# Shaping a nanobody against a bacterial DUF4143 domain

An oily surface bordered by charges poses a double problem: a binder must cover the hydrocarbon closely without burying a polar group that has no partner. This site on a bacterial DUF4143 domain-containing protein was such a surface, with helical leucines and isoleucines beside acidic and basic side chains. All structures and binding effects here were computed, and only experiments could confirm them.

Target sequence: MGHILENVVYLELLRRGYDVFVGKVDELEVDFVAMEPKKTIYYQVAASVRDETTLKRELTPLQKITDHYPKIILTLDEDPEADYEGIRRINVLDWLIGTIE

Starting nanobody (VHH): QVQLQESGGGLVQPGGSLRLSCIASGRTSSILVMGWFRQVPGKERTFVSGILWKFDRTYYVNSVKGRFTISRDRAKNTVYLQMNSLKPEDTAVYYCAADSSSSPEDYWGQGTQVTVSS

This is the structural model for those sequences.
Amino acid sequence: MGHILENVVYLELLRRGYDVFVGKVDELEVDFVAMEPKKTIYYQVAASVRDETTLKRELTPLQKITDHYPKIILTLDEDPEADYEGIRRINVLDWLIGTIE
Amino acid sequence: QVQLQESGGGLVQPGGSLRLSCIASGRTSSILVMGWFRQVPGKERTFVSGILWKFDRTYYVNSVKGRFTISRDRAKNTVYLQMNSLKPEDTAVYYCAADSSSSPEDYWGQGTQVTVSS
Repeated sequence: MGHILENVVYLELLRRGYDVFVGKVDELEVDFVAMEPKKTIYYQVAASVRDETTLKRELTPLQKITDHYPKIILTLDEDPEADYEGIRRINVLDWLIGTIE
Repeated sequence: QVQLQESGGGLVQPGGSLRLSCIASGRTSSILVMGWFRQVPGKERTFVSGILWKFDRTYYVNSVKGRFTISRDRAKNTVYLQMNSLKPEDTAVYYCAADSSSSPEDYWGQGTQVTVSS
């Protein structure tokens, strides 16, 4: 992991008690797959997704996962939480400090 | 733009200590996260420690927990890495990094060499 934000999110997931993997679904990569015995959550991490090309790039791997486990994009964007047909985009700083889940 | 300048590297014996500093300049009000990476020749940069700029929340990789302490002085736009109980495997170029709300890319310093050798 070559970016500070990805590393901080990884360590926060470990602190929360998850097993964490860098996921690959077919040919697509998912930044983090956070797992407990009966939970799976998929995470993408980016500085911003206000650019539509970047948003599509972050959404595409999550959209191709066929299960119904939660799928979340964490960004530094201060925009209100967004929902893309069940994929949530939330502010990563709020997520890190525990004001949202 | 944000510019980062590291200092404080050097040669130290095993068990010794060094304190790295990284001063941020430019549009520093946009900084949200800062931290340290290190790089050994022939390998990719690896994360060492990070700090949320506005909150008292710190993160460390397991190999440095208990030995390294990250801190910041917001008035001086400076992040520090106190490195205690240094080991030869801590030898690397240490880079300061920052993330901001105004850029999708991390900002990087030029690096400072830390060498731990008897």

Numbering runs sequentially along each chain and follows no antibody scheme. Replacements always refer to the binder.

## The surface around target I4

The first variant, G35L/L52F, made the modelled interaction much weaker. In the starting design, binder G35 in CDR1 grazed target I4, and binder L52 in CDR2 rested against target L96. The variant could not be placed reliably on the target. Both replacements added bulk, so crowding was a plausible cause, though either could have been responsible.

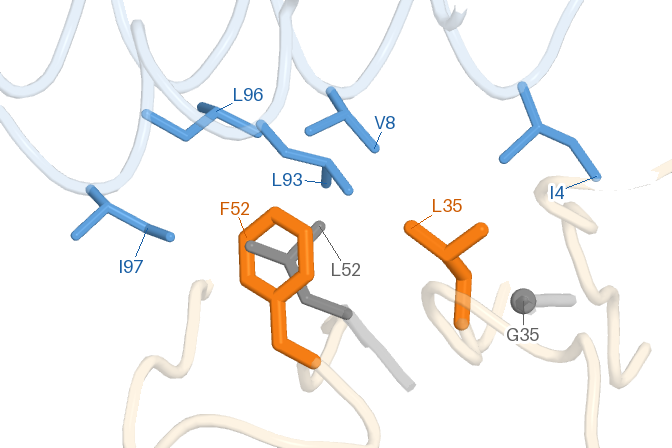
G35L/L52F near target I4, L93 and L96, with old side chains gray, new ones orange and target residues blue. The close-ups each come from a single predicted structure, whose polar contacts are dashed; the text follows the consensus of the predictions, so the two can differ.

G35H/D106S was predicted to be severely damaging. Binder D106 in CDR3 had touched target H3 and hydrogen-bonded to the backbone of target I4. No dependable complex emerged, leaving open whether the histidine ring or the shorter, uncharged serine mattered more.

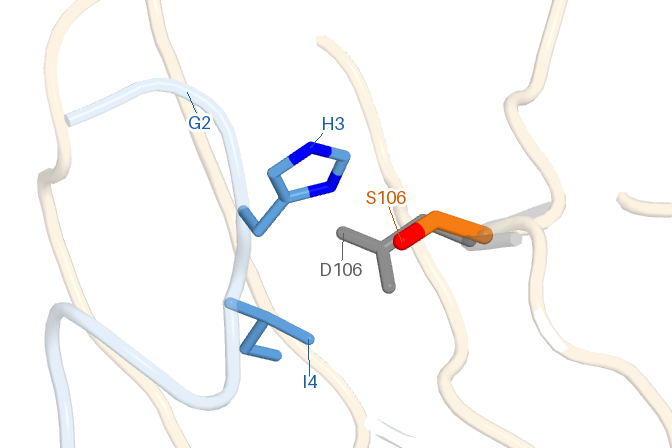
D106S laid onto the earlier pose, beside target G2, H3 and I4.

With V33F/R57I/Y59M/S100M, the modelled interaction became far weaker, and the binding geometry was unresolved. Binder V33 had leaned on target I4, while S100 skimmed target L76. In CDR2, R57 had formed a salt bridge with target E12 and a hydrogen bond to the target L96 backbone. Binder Y59 had covered target V8, L11 and E12, also hydrogen-bonding to E12. Isoleucine and methionine could not reproduce those polar links, which may have contributed.

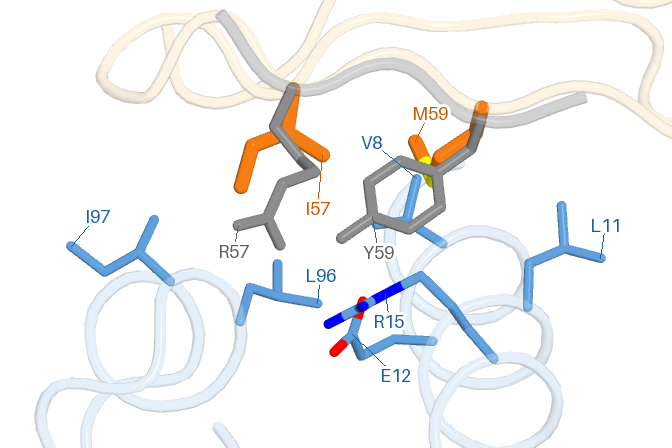
R57I/Y59M laid onto the earlier pose, near target V8, L11, E12 and L96.

V33Y/G35D/Y59F/S100G also weakened the modelled interaction sharply, leaving no trustworthy placement. Phenylalanine kept the ring at binder position 59 but lacked the hydroxyl for target E12. Meanwhile, a large ring and a carboxylate were introduced at positions facing the nonpolar target I4, so the hydroxyl's own value could not be judged.

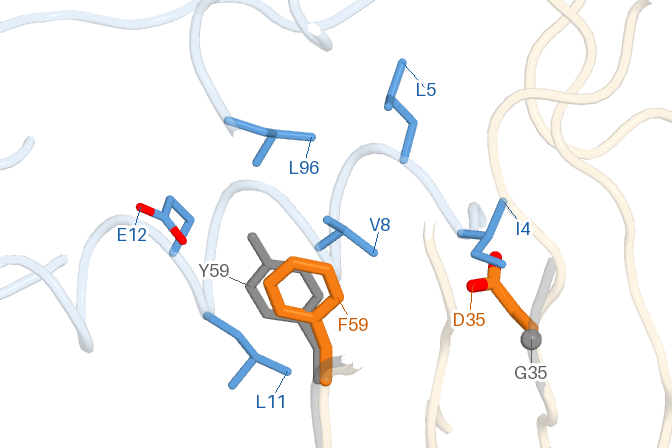
G35D/Y59F laid onto the earlier pose, near target I4, V8, L11 and E12.

For G35P/S103F, the prediction was again one of heavy damage. Binder S103 had made only glancing contact with target A47, and the new contacts could not be established. Proline removes a backbone NH and restricts backbone shape, so it may have disturbed the strand carrying position 35.

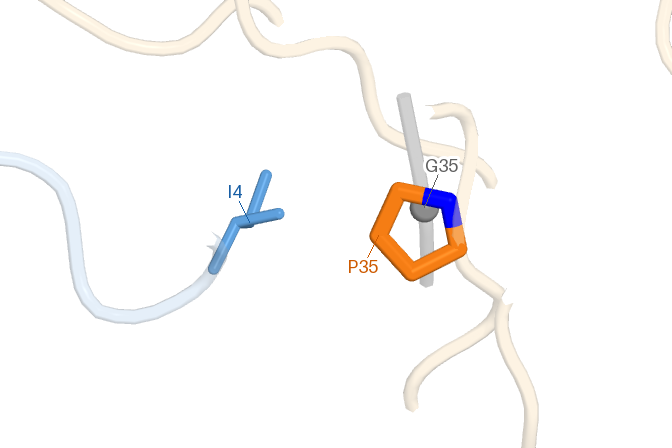
G35P beside target I4.

## CDR2 and the target helices

L52M/F55I made the modelled interaction weaker. Binder M52 kept the contact with target L96 and reached L93, and binder D99 gained a hydrogen bond to the target L5 backbone. However, I55 only brushed target I97, which F55 had covered. Losing the broad aromatic face may have outweighed those gains.

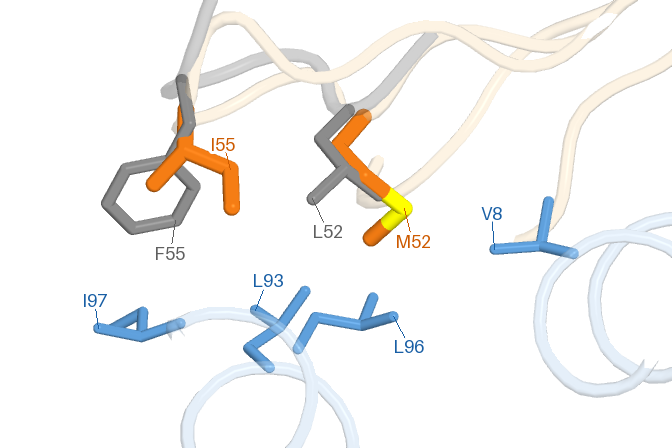
L52M/F55I near target L93, L96 and I97.

R57I/Y59K was predicted to be damaging. Binder I57 touched target I97 but gave up arginine's links to E12 and the L96 backbone. Binder K59 retained the tyrosine's neighbours and formed a salt bridge with target E12, while bringing its positive charge near target R15. Other contacts shifted, and binder D106 lost its backbone hydrogen bond to target I4. Relocating the salt bridge apparently did not compensate.

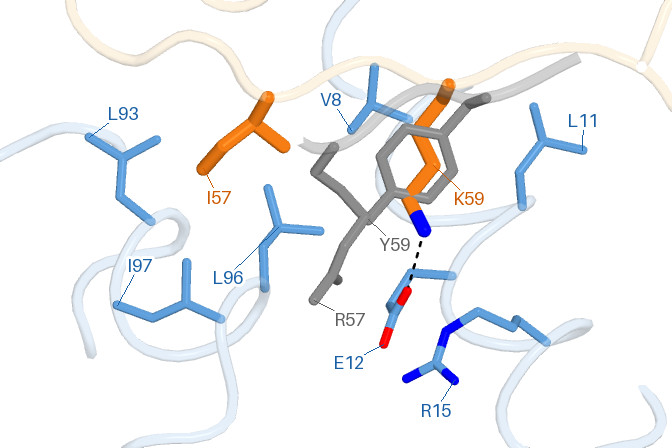
R57I/Y59K near target V8, L11, E12, R15 and I97.

The modelled interaction grew much weaker with Y59N/D106G, which yielded no credible complex. Asparagine was probably too short to span target V8, L11 and E12 as tyrosine had, and glycine offered no side chain to target H3.

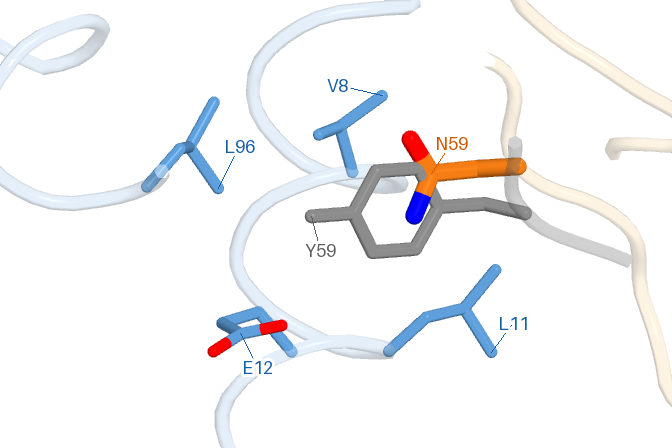
Y59N near target V8, L11 and E12.

G35E/Y59E was likewise predicted to be highly damaging, with no settled position on the target. In the earlier arrangement, one new carboxylate would have faced the oily target I4 and the other the acidic target E12. Burial of charge and repulsion were both reasonable suspects.

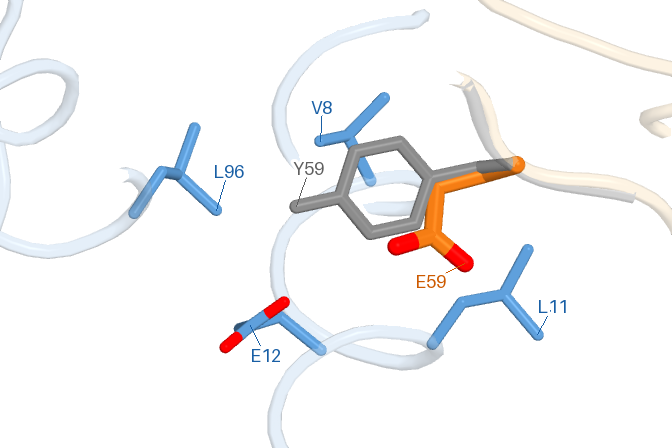
Y59E laid onto the earlier pose, near target V8, L11 and E12.

## CDR3 and its neighbours

P104K/D106A was predicted to be tolerated, leaving the modelled interaction about the same. Binder P104 had grazed target A47, whereas K104 formed a salt bridge with target D51. Binder A106 lost the aspartate's contacts, but A97 met target I4 and D99 hydrogen-bonded to the target L5 backbone. Gains and losses may have cancelled, suggesting that D106 was not indispensable. The starting sequence remained the best design so far.

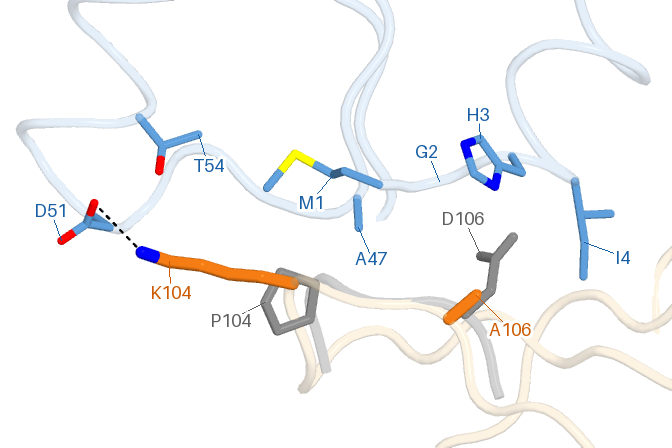
P104K/D106A near target H3, I4, A47 and D51.

With V33I/D99E, the modelled interaction got stronger. Each replacement added a single carbon. Binder I33 held on to target I4 and also reached L93, while E99 kept the aspartate's contact with target L76 but left I4. Fuller hydrophobic coverage by isoleucine was a plausible explanation, although the pair was not separated. Both were carried forward in the best design so far.

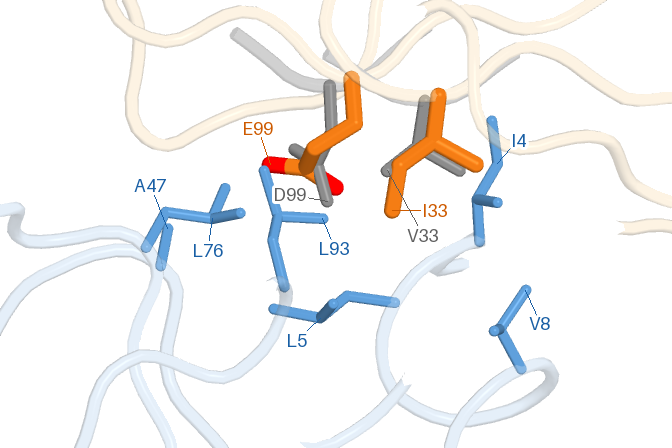
V33I/D99E near target I4, L76 and L93.

F55Y/S100L/S101R/S102N was predicted to be advantageous. Binder Y55 preserved the aromatic contact with target I97, and L100, like serine, scarcely met target L76. The serines at binder positions 101 and 102 had had no lasting partners. Now R101 formed a salt bridge with target E78, and N102 hydrogen-bonded to target R50. Binder D106 also settled against target I4. The longer polar side chains probably helped by reaching the charged rim, though none was tested alone. All four replacements entered the best design so far.

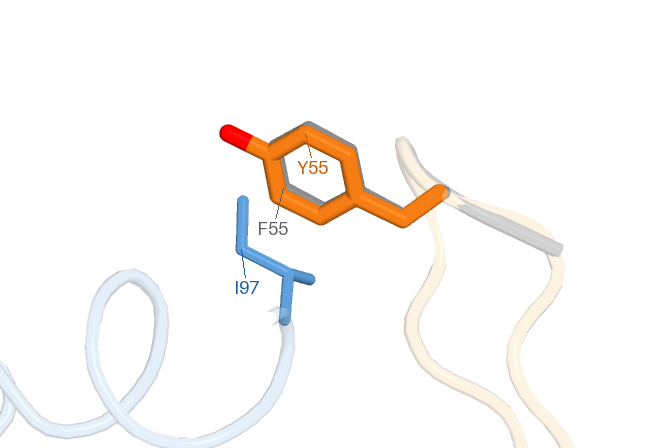
F55Y beside target I97.

Y55T/Y59K/S103R/D106E left the modelled interaction much weaker. Binder T55 lost hold of target I97, and K59 again paired with target E12 at the price of approaching R15. Binder R103 merely skirted target A47 and S48, while E106 hydrogen-bonded to target H3 and kept the bond to the I4 backbone. Binder I33 and E99 lost target L93 and L76, respectively, but found other partners. The added polar links seemingly could not make up for removing both CDR2 rings.

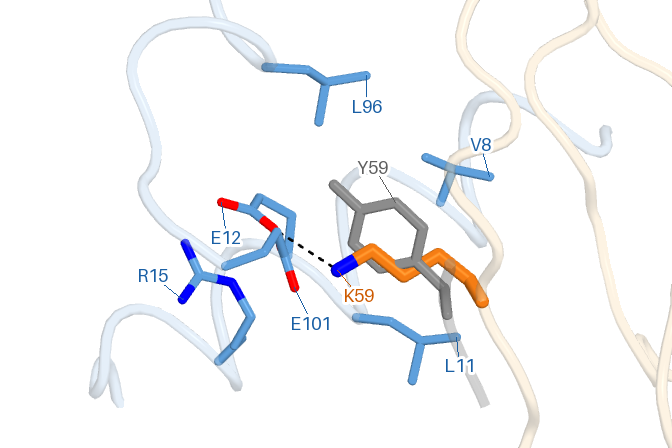
Y59K near target V8, L11, E12 and R15.

## The patch at target L76 and the adjoining loops

L32A/K54R strengthened the modelled interaction. Binder L32 in CDR1 had touched target L76 and L93, whereas A32 kept only L76. Neither lysine nor arginine at binder position 54 made steady contact. Elsewhere, binder F47 and E99 closed onto target I4, with E99 leaving L76 and hydrogen-bonding to the I4 backbone as D106 withdrew from it. The smaller alanine may have allowed better seating, but the direct contacts did not explain the gain. Both replacements were kept in the best design so far.

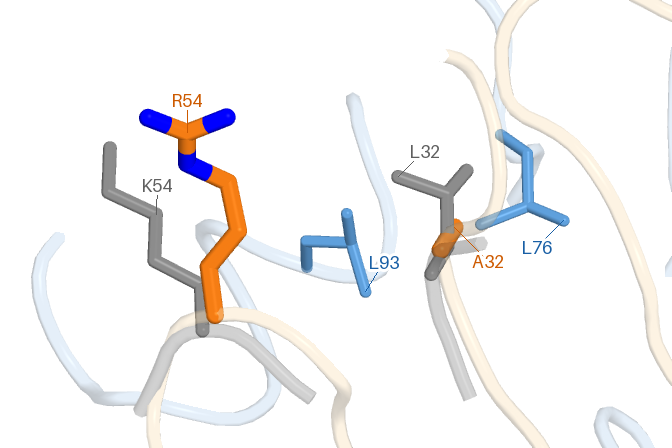
L32A/K54R near target L76 and L93.

Y59P/N102D was predicted to be very damaging. By this stage, binder N102 hydrogen-bonded to target R50 and E78 and to the backbone at L76 and E78. Neither D102 nor P59 maintained target contact, and binder R101 and P104 lost their close fit against target E78 and S48. Aspartate lacks asparagine's side-chain hydrogen-bond donor and could have repelled E78, while proline removed the tyrosine's coverage of the helix. Either might have loosened the complex.

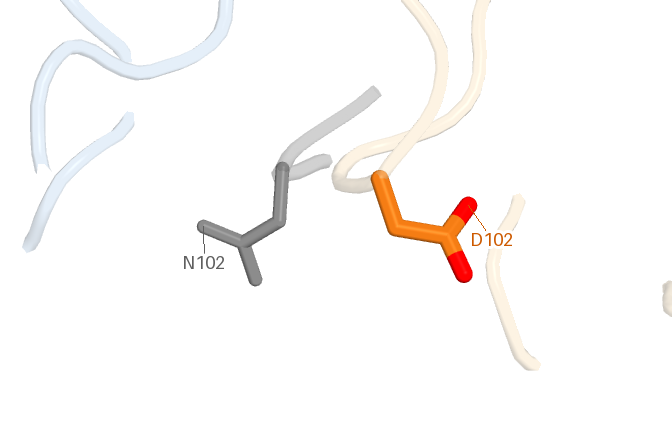
N102D with the old binder laid onto the new pose and no target residue close enough to be drawn.

G35R/S103D weakened the modelled interaction greatly, and no reliable arrangement was found. The original binder residues had only lightly touched target I4 and the A47/S48 loop, respectively. Arginine probably needed more room than position 35 offered, though the aspartate's share was unknown.

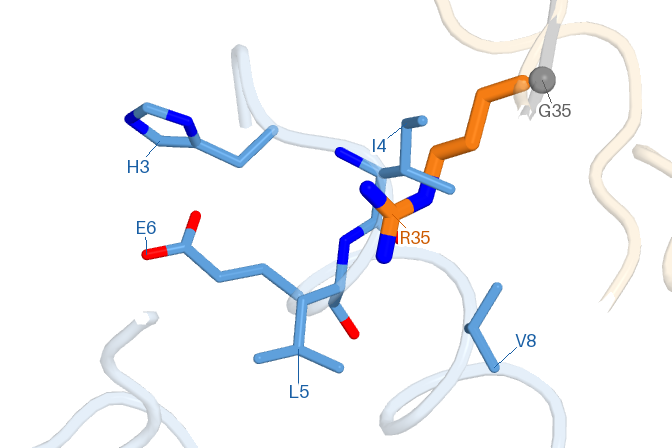
G35R laid onto the earlier pose, near target H3, I4 and L5.

## The two helical faces

G35T/R57F was predicted to be damaging. Binder T35 pressed against target I4, but I33 and F47 lost that residue and F37 lost target H3, despite new contacts from binder A32 and E99. Even a modest side chain at position 35 may therefore have displaced its neighbours. Binder F57 reached target I97 and removed the like-charge encounter with R15, but sacrificed the hydrogen bond to the L96 backbone.

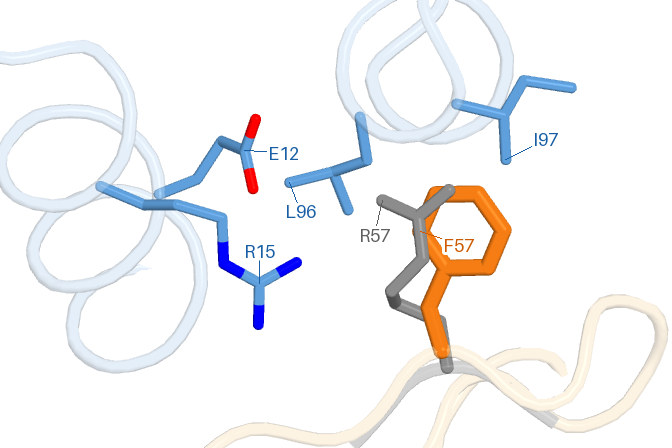
R57F near target E12, R15, L96 and I97.

Under A32V/Y59I/A97L/L100P, the modelled interaction became far weaker. Binder V32 regained target L93, L97 extended alanine's contact with target I4 to H3, and P100 stayed marginal at target L76. Binder I59 still covered target V8 and L11 but lost E12 altogether. Binder F47 left target I4, N102 lost its hydrogen bond to the target E78 side chain, and P104 left target S48. The extra bulk may have unsettled the fit just as a polar anchor was removed.

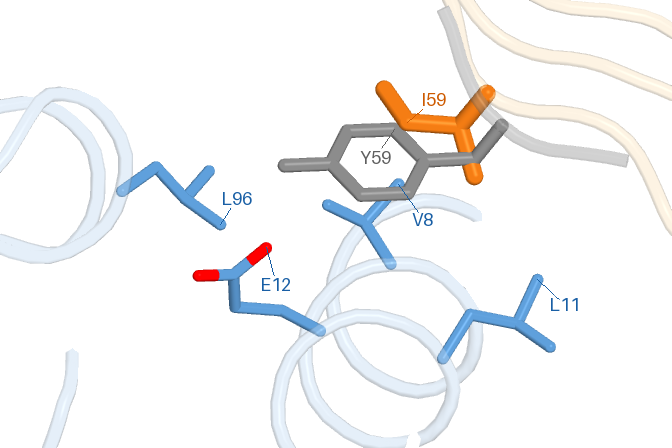
Y59I near target V8, L11 and E12.

## What this target wants from a binder

The best design overall carried L32A/V33I/K54R/F55Y/D99E/S100L/S101R/S102N. Its modelled interaction was much stronger than that of the starting design, and its interface was predicted with confidence.

Final nanobody: QVQLQESGGGLVQPGGSLRLSCIASGRTSSIAIMGWFRQVPGKERTFVSGILWRYDRTYYVNSVKGRFTISRDRAKNTVYLQMNSLKPEDTAVYYCAAELRNSPEDYWGQGTQVTVSS

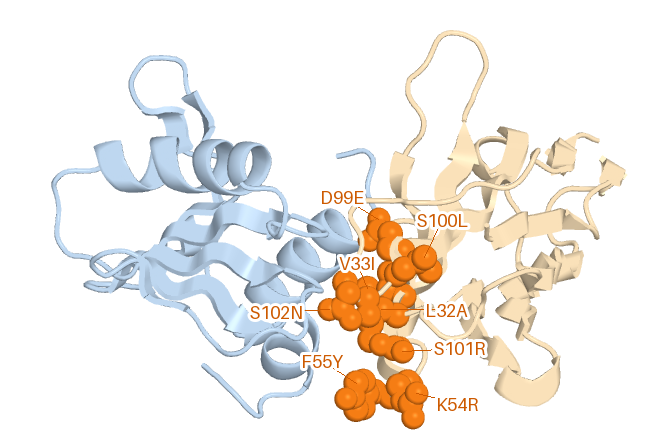
The whole final complex, with the target pale blue, the binder pale orange and side chains that differ from the start shown as orange spheres.

The predictions favored a close hydrophobic enclosure of target I4, supplied by binder I33, A97 and the framework rings F37 and F47, with glycine left at position 35. Binder E99 added hydrogen bonds to the target I4 and L5 backbone, and a small A32 sufficed beside target L76.

In CDR2, they favored L52 against target L96, an aromatic ring at position 55 against target I97, and R57 bonded to the target L96 backbone, although its early salt bridge with E12 did not persist. Binder Y59 combined a ring for target V8 and L11 with a hydroxyl for E12. In CDR3, the preferred design paired R101 with target E78 and used the neutral amide of N102 between target R50 and E78.

The changes to avoid, according to these predictions, were filling position 35, removing the ring at 55, replacing R57 or Y59, and putting an acid at 102. Because every variant combined replacements, these preferences remained inferences about the individual positions.